User: The target is a DUF4258 domain-containing protein: MKDNIYFKVKTPLYKEIRITKEYWDFVKTVKHPNMEGKEKEIIKTLKDPEFIRKSNKDERVYLYYKSTGNRYICVACKHLNGEGFIITTYITDRLKEGEEIWRKSY

The starting antibody Fv, numbered sequentially along each chain, is: VH: QVQLVQSGAEVKKPGASVKVSCKASGYTFTDYNIHWVRQAPGQGLEWMGYIDPEDGDTKYNEKFRGKATMTSDTSASTAYMELSSLRSDDTAVYYCARDNGYTPELAYWGQGTTVTVSS VL: DIVMTQSPSTLSASVGDRVTITCKASQDISFLLAWYQQKPGKAPKLLISDIDRLRSGVPSRFSGSGSGTEFTLTISSLQPDDFATYFCQQAYGLPTTFGQGTKLEIK

Advisor: The structures and binding effects discussed here are computed predictions, untested by experiment.

User: Light-chain Arg53 in CDR-L2 forms salt bridges with target Asp58 and Glu59 and lies against the like-charged target Arg60. Can you tell me whether Arg53Trp improves or worsens binding?

Advisor: Neither; it is predicted to be about neutral. Tryptophan gives up the salt bridges but hydrogen-bonds to target Glu59 and still rests against Glu59 and Arg60, which may compensate. The starting design remains the parent.

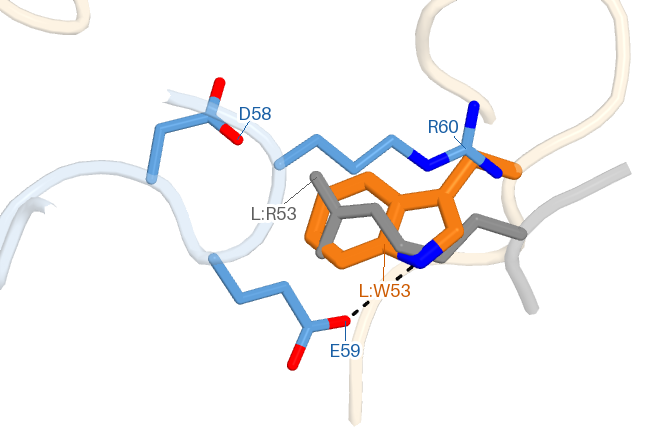
Light-chain Arg53Trp, with the old side chain gray, the new one orange, and target Asp58, Glu59 and Arg60 blue. Throughout, dashed lines are the polar contacts of just the one model drawn; the text counts only contacts that most of the models share.

User: At that same salt-bridging arginine, is the effect of light-chain Arg53Asp on affinity positive, negative, or null?

Advisor: Strongly negative in the prediction, with no reliable bound arrangement. Aspartate would face target Asp58 and Glu59, probably turning attraction into repulsion.

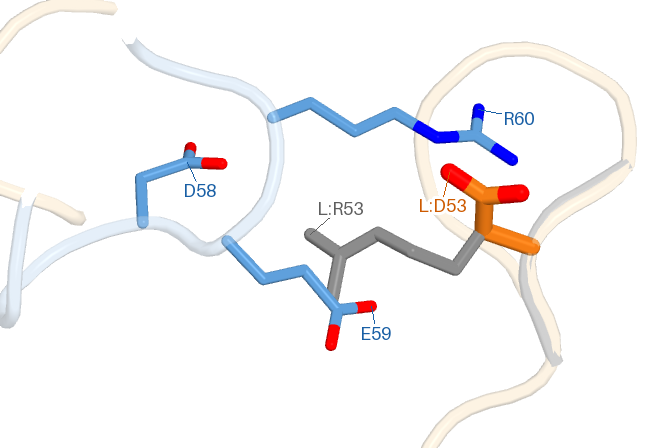
Light-chain Arg53Asp overlaid on the parent's pose, beside target Asp58, Glu59 and Arg60.

User: Heavy-chain Thr103 in CDR-H3 only grazes target Lys78 and Ile87. What happens to binding with Thr103Asp?

Advisor: Predicted binding stays level, so threonine remains. Aspartate forms a salt bridge with target Lys78 and contacts Ile87, but the cost of stripping water from its charge may cancel the benefit.

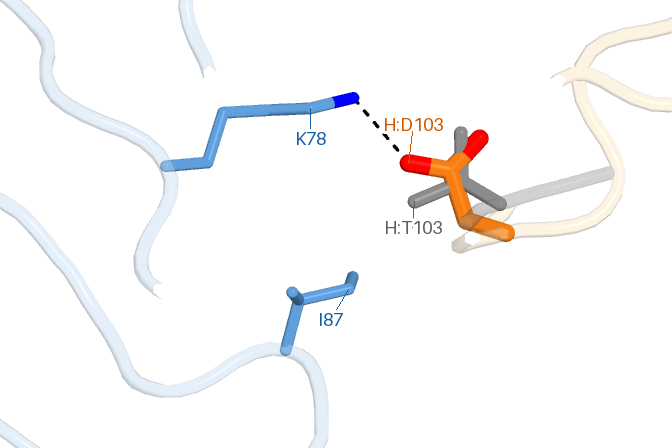
Heavy-chain Thr103Asp with target Lys78 and Ile87.

User: Light-chain Ser49, a framework residue, just brushes target Arg60. Does Ser49Phe improve or worsen binding?

Advisor: Neither; it looks neutral in the model, and the parent stands. Phenylalanine finds no lasting target contact, so its bulk seems to add little. Light-chain Arg53 loses its bridge to target Asp58 without evident cost.

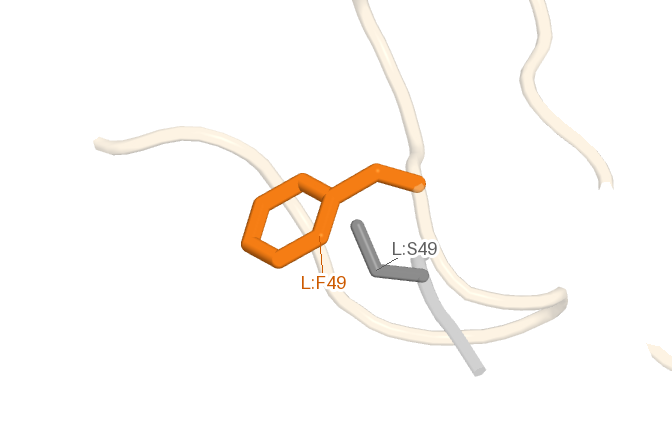
The site of light-chain Ser49Phe, with no target residue near enough to show.

User: Light-chain Leu32 in CDR-L1 sits against target Lys78 and Phe85. Is the effect of Leu32Phe positive, negative, or null?

Advisor: Positive for predicted affinity, and this variant becomes the parent. Phenylalanine nestles against target Tyr23, Phe85 and Ile87, and its larger ring probably fills this hydrophobic patch more fully. Elsewhere, heavy-chain Tyr102 gains a hydrogen bond to target Ser55, and light-chain Tyr92 reaches target Glu22.

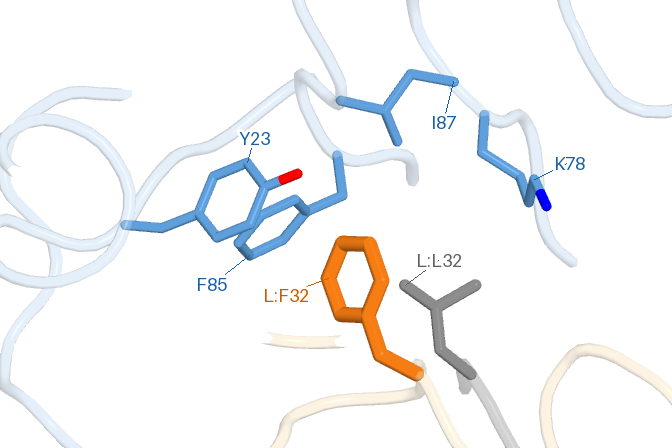
Light-chain Leu32Phe among target Tyr23, Lys78, Phe85 and Ile87.

User: In this parent, heavy-chain Asn100 in CDR-H3 makes only faint contact with target Lys57 and Asp58. What happens when the binder carries Asn100Asp?

Advisor: Binding is expected to deteriorate sharply. The shape hardly changes, but a negative charge now sits beside target Asp58, making repulsion the likely cause. The bridge from light-chain Arg53 to target Glu59 also disappears, as does the contact between light-chain Tyr92 and target Glu22.

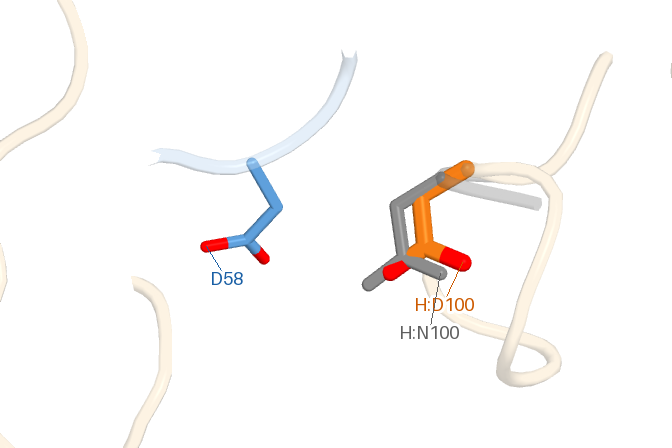
Heavy-chain Asn100Asp next to target Asp58.

User: Light-chain Arg53 still bridges target Asp58 and Glu59, and now lies near target Lys78 as well as Arg60. Does Arg53Asp improve or worsen binding in this parent?

Advisor: It greatly worsens predicted binding again, and no dependable complex emerges. The nearby positive charges apparently cannot make up for placing an acid beside the target's acidic pair.

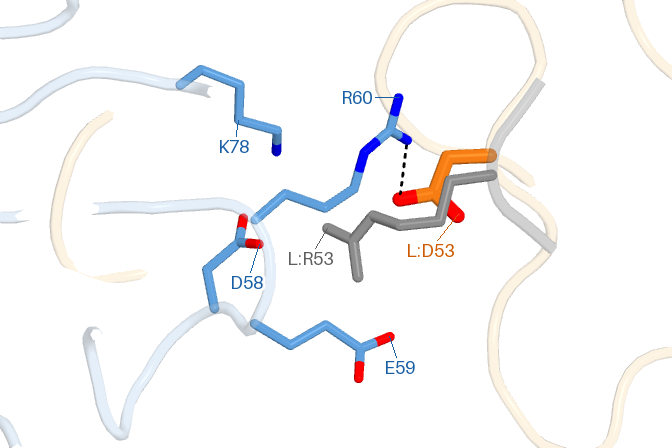
Light-chain Arg53Asp with target Asp58, Glu59, Arg60 and Lys78.

User: Light-chain Leu94 in CDR-L3 leans on target Phe26. Is the effect of Leu94Tyr positive, negative, or null?

Advisor: Strongly negative, by prediction. The antibody has no convincing placement, so there are no new contacts to explain the result. Tyrosine may be too bulky for the space leucine occupies.

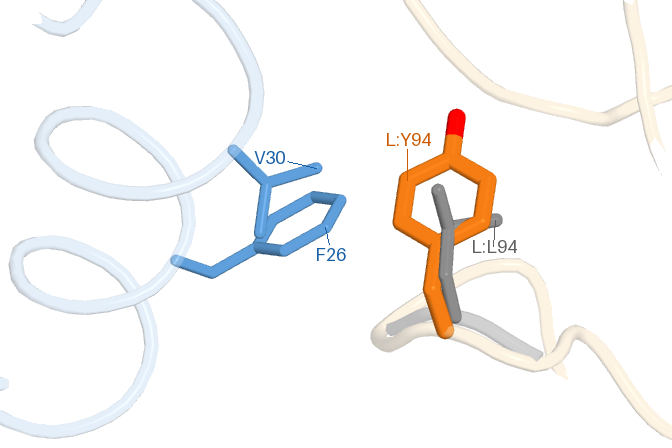
Light-chain Leu94Tyr superimposed on the parent's pose, near target Phe26 and Val30.

User: Light-chain Phe31 in CDR-L1 lies against target Lys78, Leu80 and Phe85. What happens to binding with Phe31Tyr?

Advisor: Modeled binding deteriorates severely. The ring still meets target Leu80 and Phe85 but loses Lys78, and light-chain Arg53 loses its bridge to target Glu59. The added hydroxyl probably fits poorly in this largely nonpolar spot and shifts the ring.

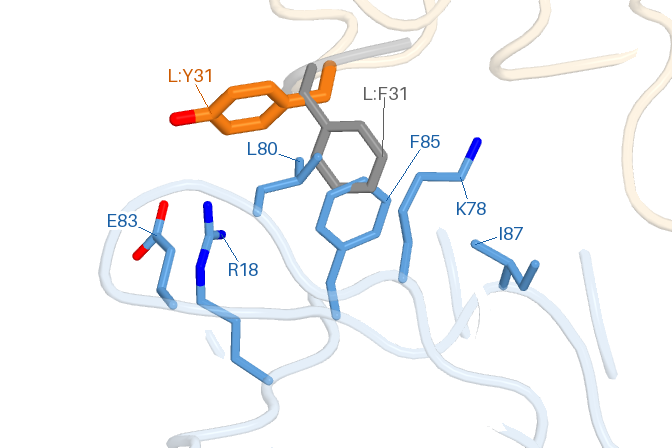
Light-chain Phe31Tyr amid target residues including Lys78, Leu80 and Phe85.

User: Back at light-chain Arg53, with its bridges to target Asp58 and Glu59, does Arg53Ile improve or worsen binding?

Advisor: It worsens predicted binding, though less than aspartate does. Isoleucine touches target Arg60 but offers nothing to the acidic pair. Since hydrogen-bonding tryptophan is tolerated in the starting design, this position seems to need a polar partner for those acids, though not necessarily a positive charge.

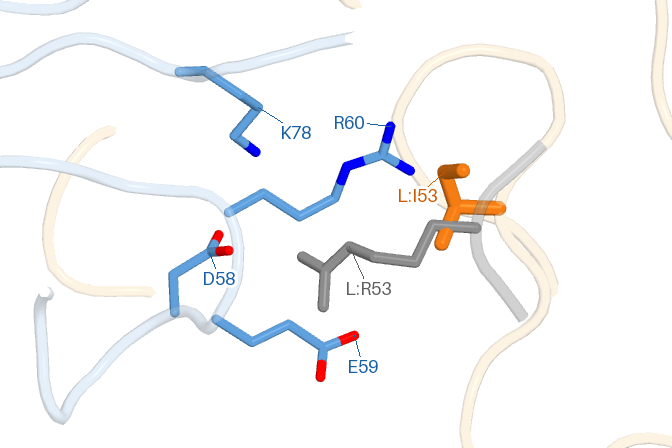
Light-chain Arg53Ile beside target Asp58, Glu59, Arg60 and Lys78.

User: Light-chain Ser30 in CDR-L1 scarcely reaches target Phe85. Is the effect of Ser30Asp positive, negative, or null?

Advisor: Positive for computed affinity, so the edit joins light-chain Leu32Phe in the parent. Aspartate forms salt bridges with target Lys2 and Arg18, and light-chain Asp28 now pairs with that lysine too. The gain likely comes from engaging a basic patch that serine leaves unused.

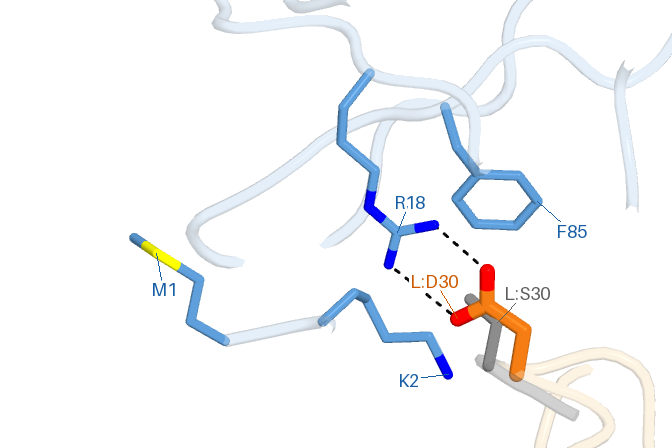
Light-chain Ser30Asp with target Met1, Lys2, Arg18 and Phe85.

User: Heavy-chain Tyr32 in CDR-H1 rests on target Lys57. What happens when the binder carries Tyr32Lys?

Advisor: Binding is predicted to fall steeply, leaving the bound arrangement uncertain. The edit removes a ring that can cushion the target lysine's hydrocarbon stem and adds a charge that probably repels its tip.

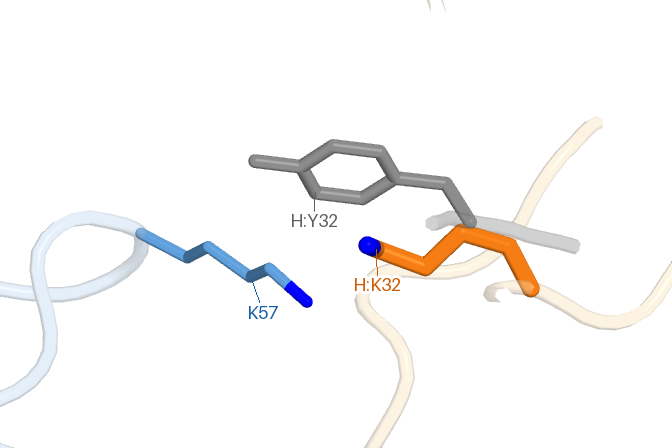
Heavy-chain Tyr32Lys beside target Lys57.

User: Light-chain Tyr92 in CDR-L3 contacts target Tyr23. Can you tell me whether Tyr92Glu improves or worsens binding?

Advisor: It worsens it in the model. Glutamate still touches target Tyr23 and gains a salt bridge to target Lys2, but light-chain Asp28 loses its own bridge to that lysine. The edit may simply exchange one bridge for another while sacrificing aromatic surface. Farther away, light-chain Asp52 pairs with target Arg60, while heavy-chain Glu105 approaches the like-charged target Asp58.

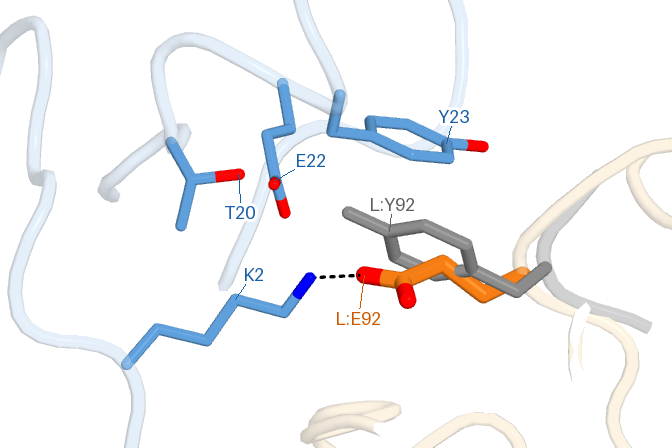
Light-chain Tyr92Glu with target Lys2, Thr20, Glu22 and Tyr23.

User: Light-chain Asp50 in CDR-L2 forms salt bridges with target Arg60 and Lys78. Is the effect of Asp50Gly positive, negative, or null?

Advisor: The expected effect is strongly negative, and the model settles on no trustworthy complex. Glycine has no side chain to pair with either charge, so the edit probably removes an electrostatic anchor and may also loosen the loop.

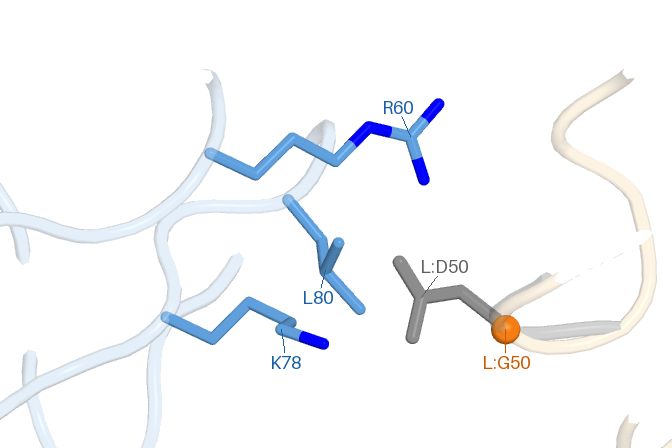
Light-chain Asp50Gly placed on the parent's pose, with target Arg60, Lys78 and Leu80.

User: Light-chain Phe32 fits against target Tyr23, Phe85 and Ile87. What happens to binding with Phe32Arg?

Advisor: Predicted binding deteriorates greatly, with no clear docking position. A patch that accepts leucine and prefers phenylalanine is likely a poor place to bury a charge.

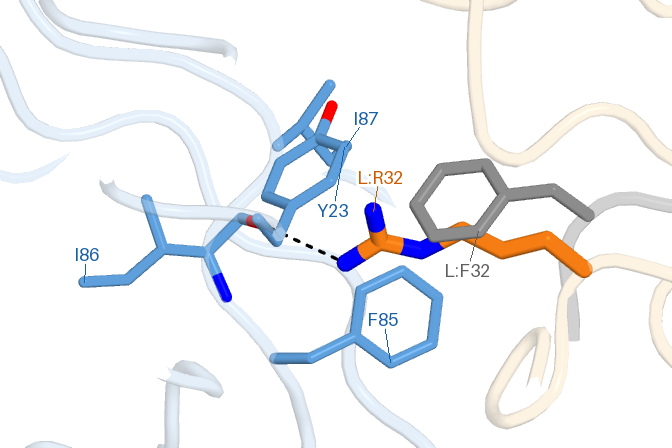
Light-chain Phe32Arg among target Tyr23, Phe85, Ile86 and Ile87.

User: Light-chain Gly93 in CDR-L3 only skims target Phe26. Does Gly93Leu improve or worsen binding?

Advisor: It greatly improves predicted binding and is kept. Leucine lies against target Glu22 and Phe26, probably covering surface that glycine leaves exposed. Heavy-chain Asn100 also hydrogen-bonds to target Asp58, and light-chain Asp30 meets target Phe85, although heavy-chain Glu105 comes close to the negative charge of target Asp58.

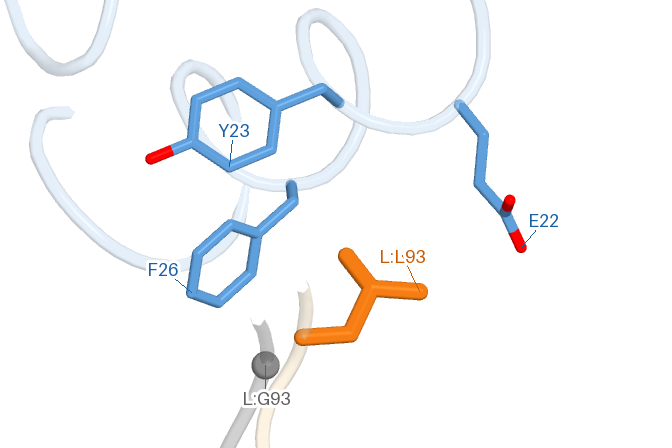
Light-chain Gly93Leu with target Glu22, Tyr23 and Phe26.

User: Which variant ranks best overall?

Advisor: The one carrying light-chain Ser30Asp + Leu32Phe + Gly93Leu. It is predicted to bind far better than the starting design, and its interface is modeled with confidence.

Its sequence is: VH: QVQLVQSGAEVKKPGASVKVSCKASGYTFTDYNIHWVRQAPGQGLEWMGYIDPEDGDTKYNEKFRGKATMTSDTSASTAYMELSSLRSDDTAVYYCARDNGYTPELAYWGQGTTVTVSS VL: DIVMTQSPSTLSASVGDRVTITCKASQDIDFFLAWYQQKPGKAPKLLISDIDRLRSGVPSRFSGSGSGTEFTLTISSLQPDDFATYFCQQAYLLPTTFGQGTKLEIK

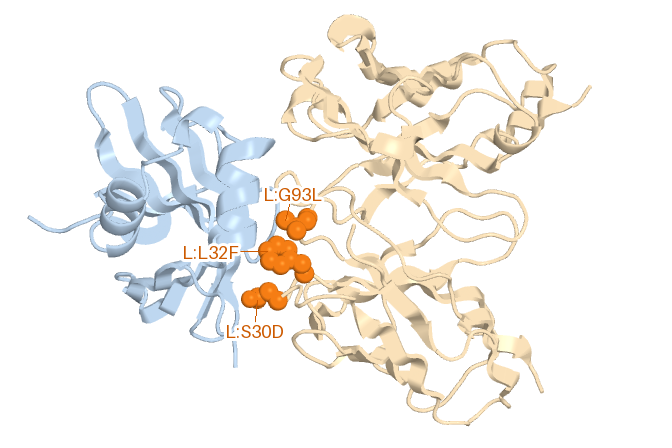
The whole final complex, with the target pale blue, the binder pale orange, and the side chains of light-chain Ser30Asp + Leu32Phe + Gly93Leu as orange spheres.

User: What does this target want from a binder?

Advisor: The predictions favor closely fitted hydrophobic side chains flanked by matched charges. Light-chain Phe31 and Phe32 cover the patch around target Phe85, while light-chain Tyr92, Leu93 and Leu94 cover the helix bearing target Tyr23 and Phe26. Acids suit light-chain position 30, facing target Lys2 and Arg18, and light-chain position 50, facing target Arg60 and Lys78. Light-chain position 53 favors arginine or tryptophan, both able to donate a hydrogen bond to target Glu59.

Heavy-chain Tyr32 supplies a ring against target Lys57, and neutral heavy-chain Asn100 suits target Asp58. Heavy-chain Tyr102 makes extensive modeled contacts, including target Val61, Leu63, Ala76 and Ile87, though no variant tests it.

The predictions disfavor new acids facing target Asp58 and Glu59, a positive charge at position 32 of either antibody chain, tyrosine at light-chain position 31 or 94, and removing the acid of light-chain Asp50 or the ring of light-chain Tyr92. An added salt bridge alone does not ensure better predicted binding, especially when it displaces an existing one.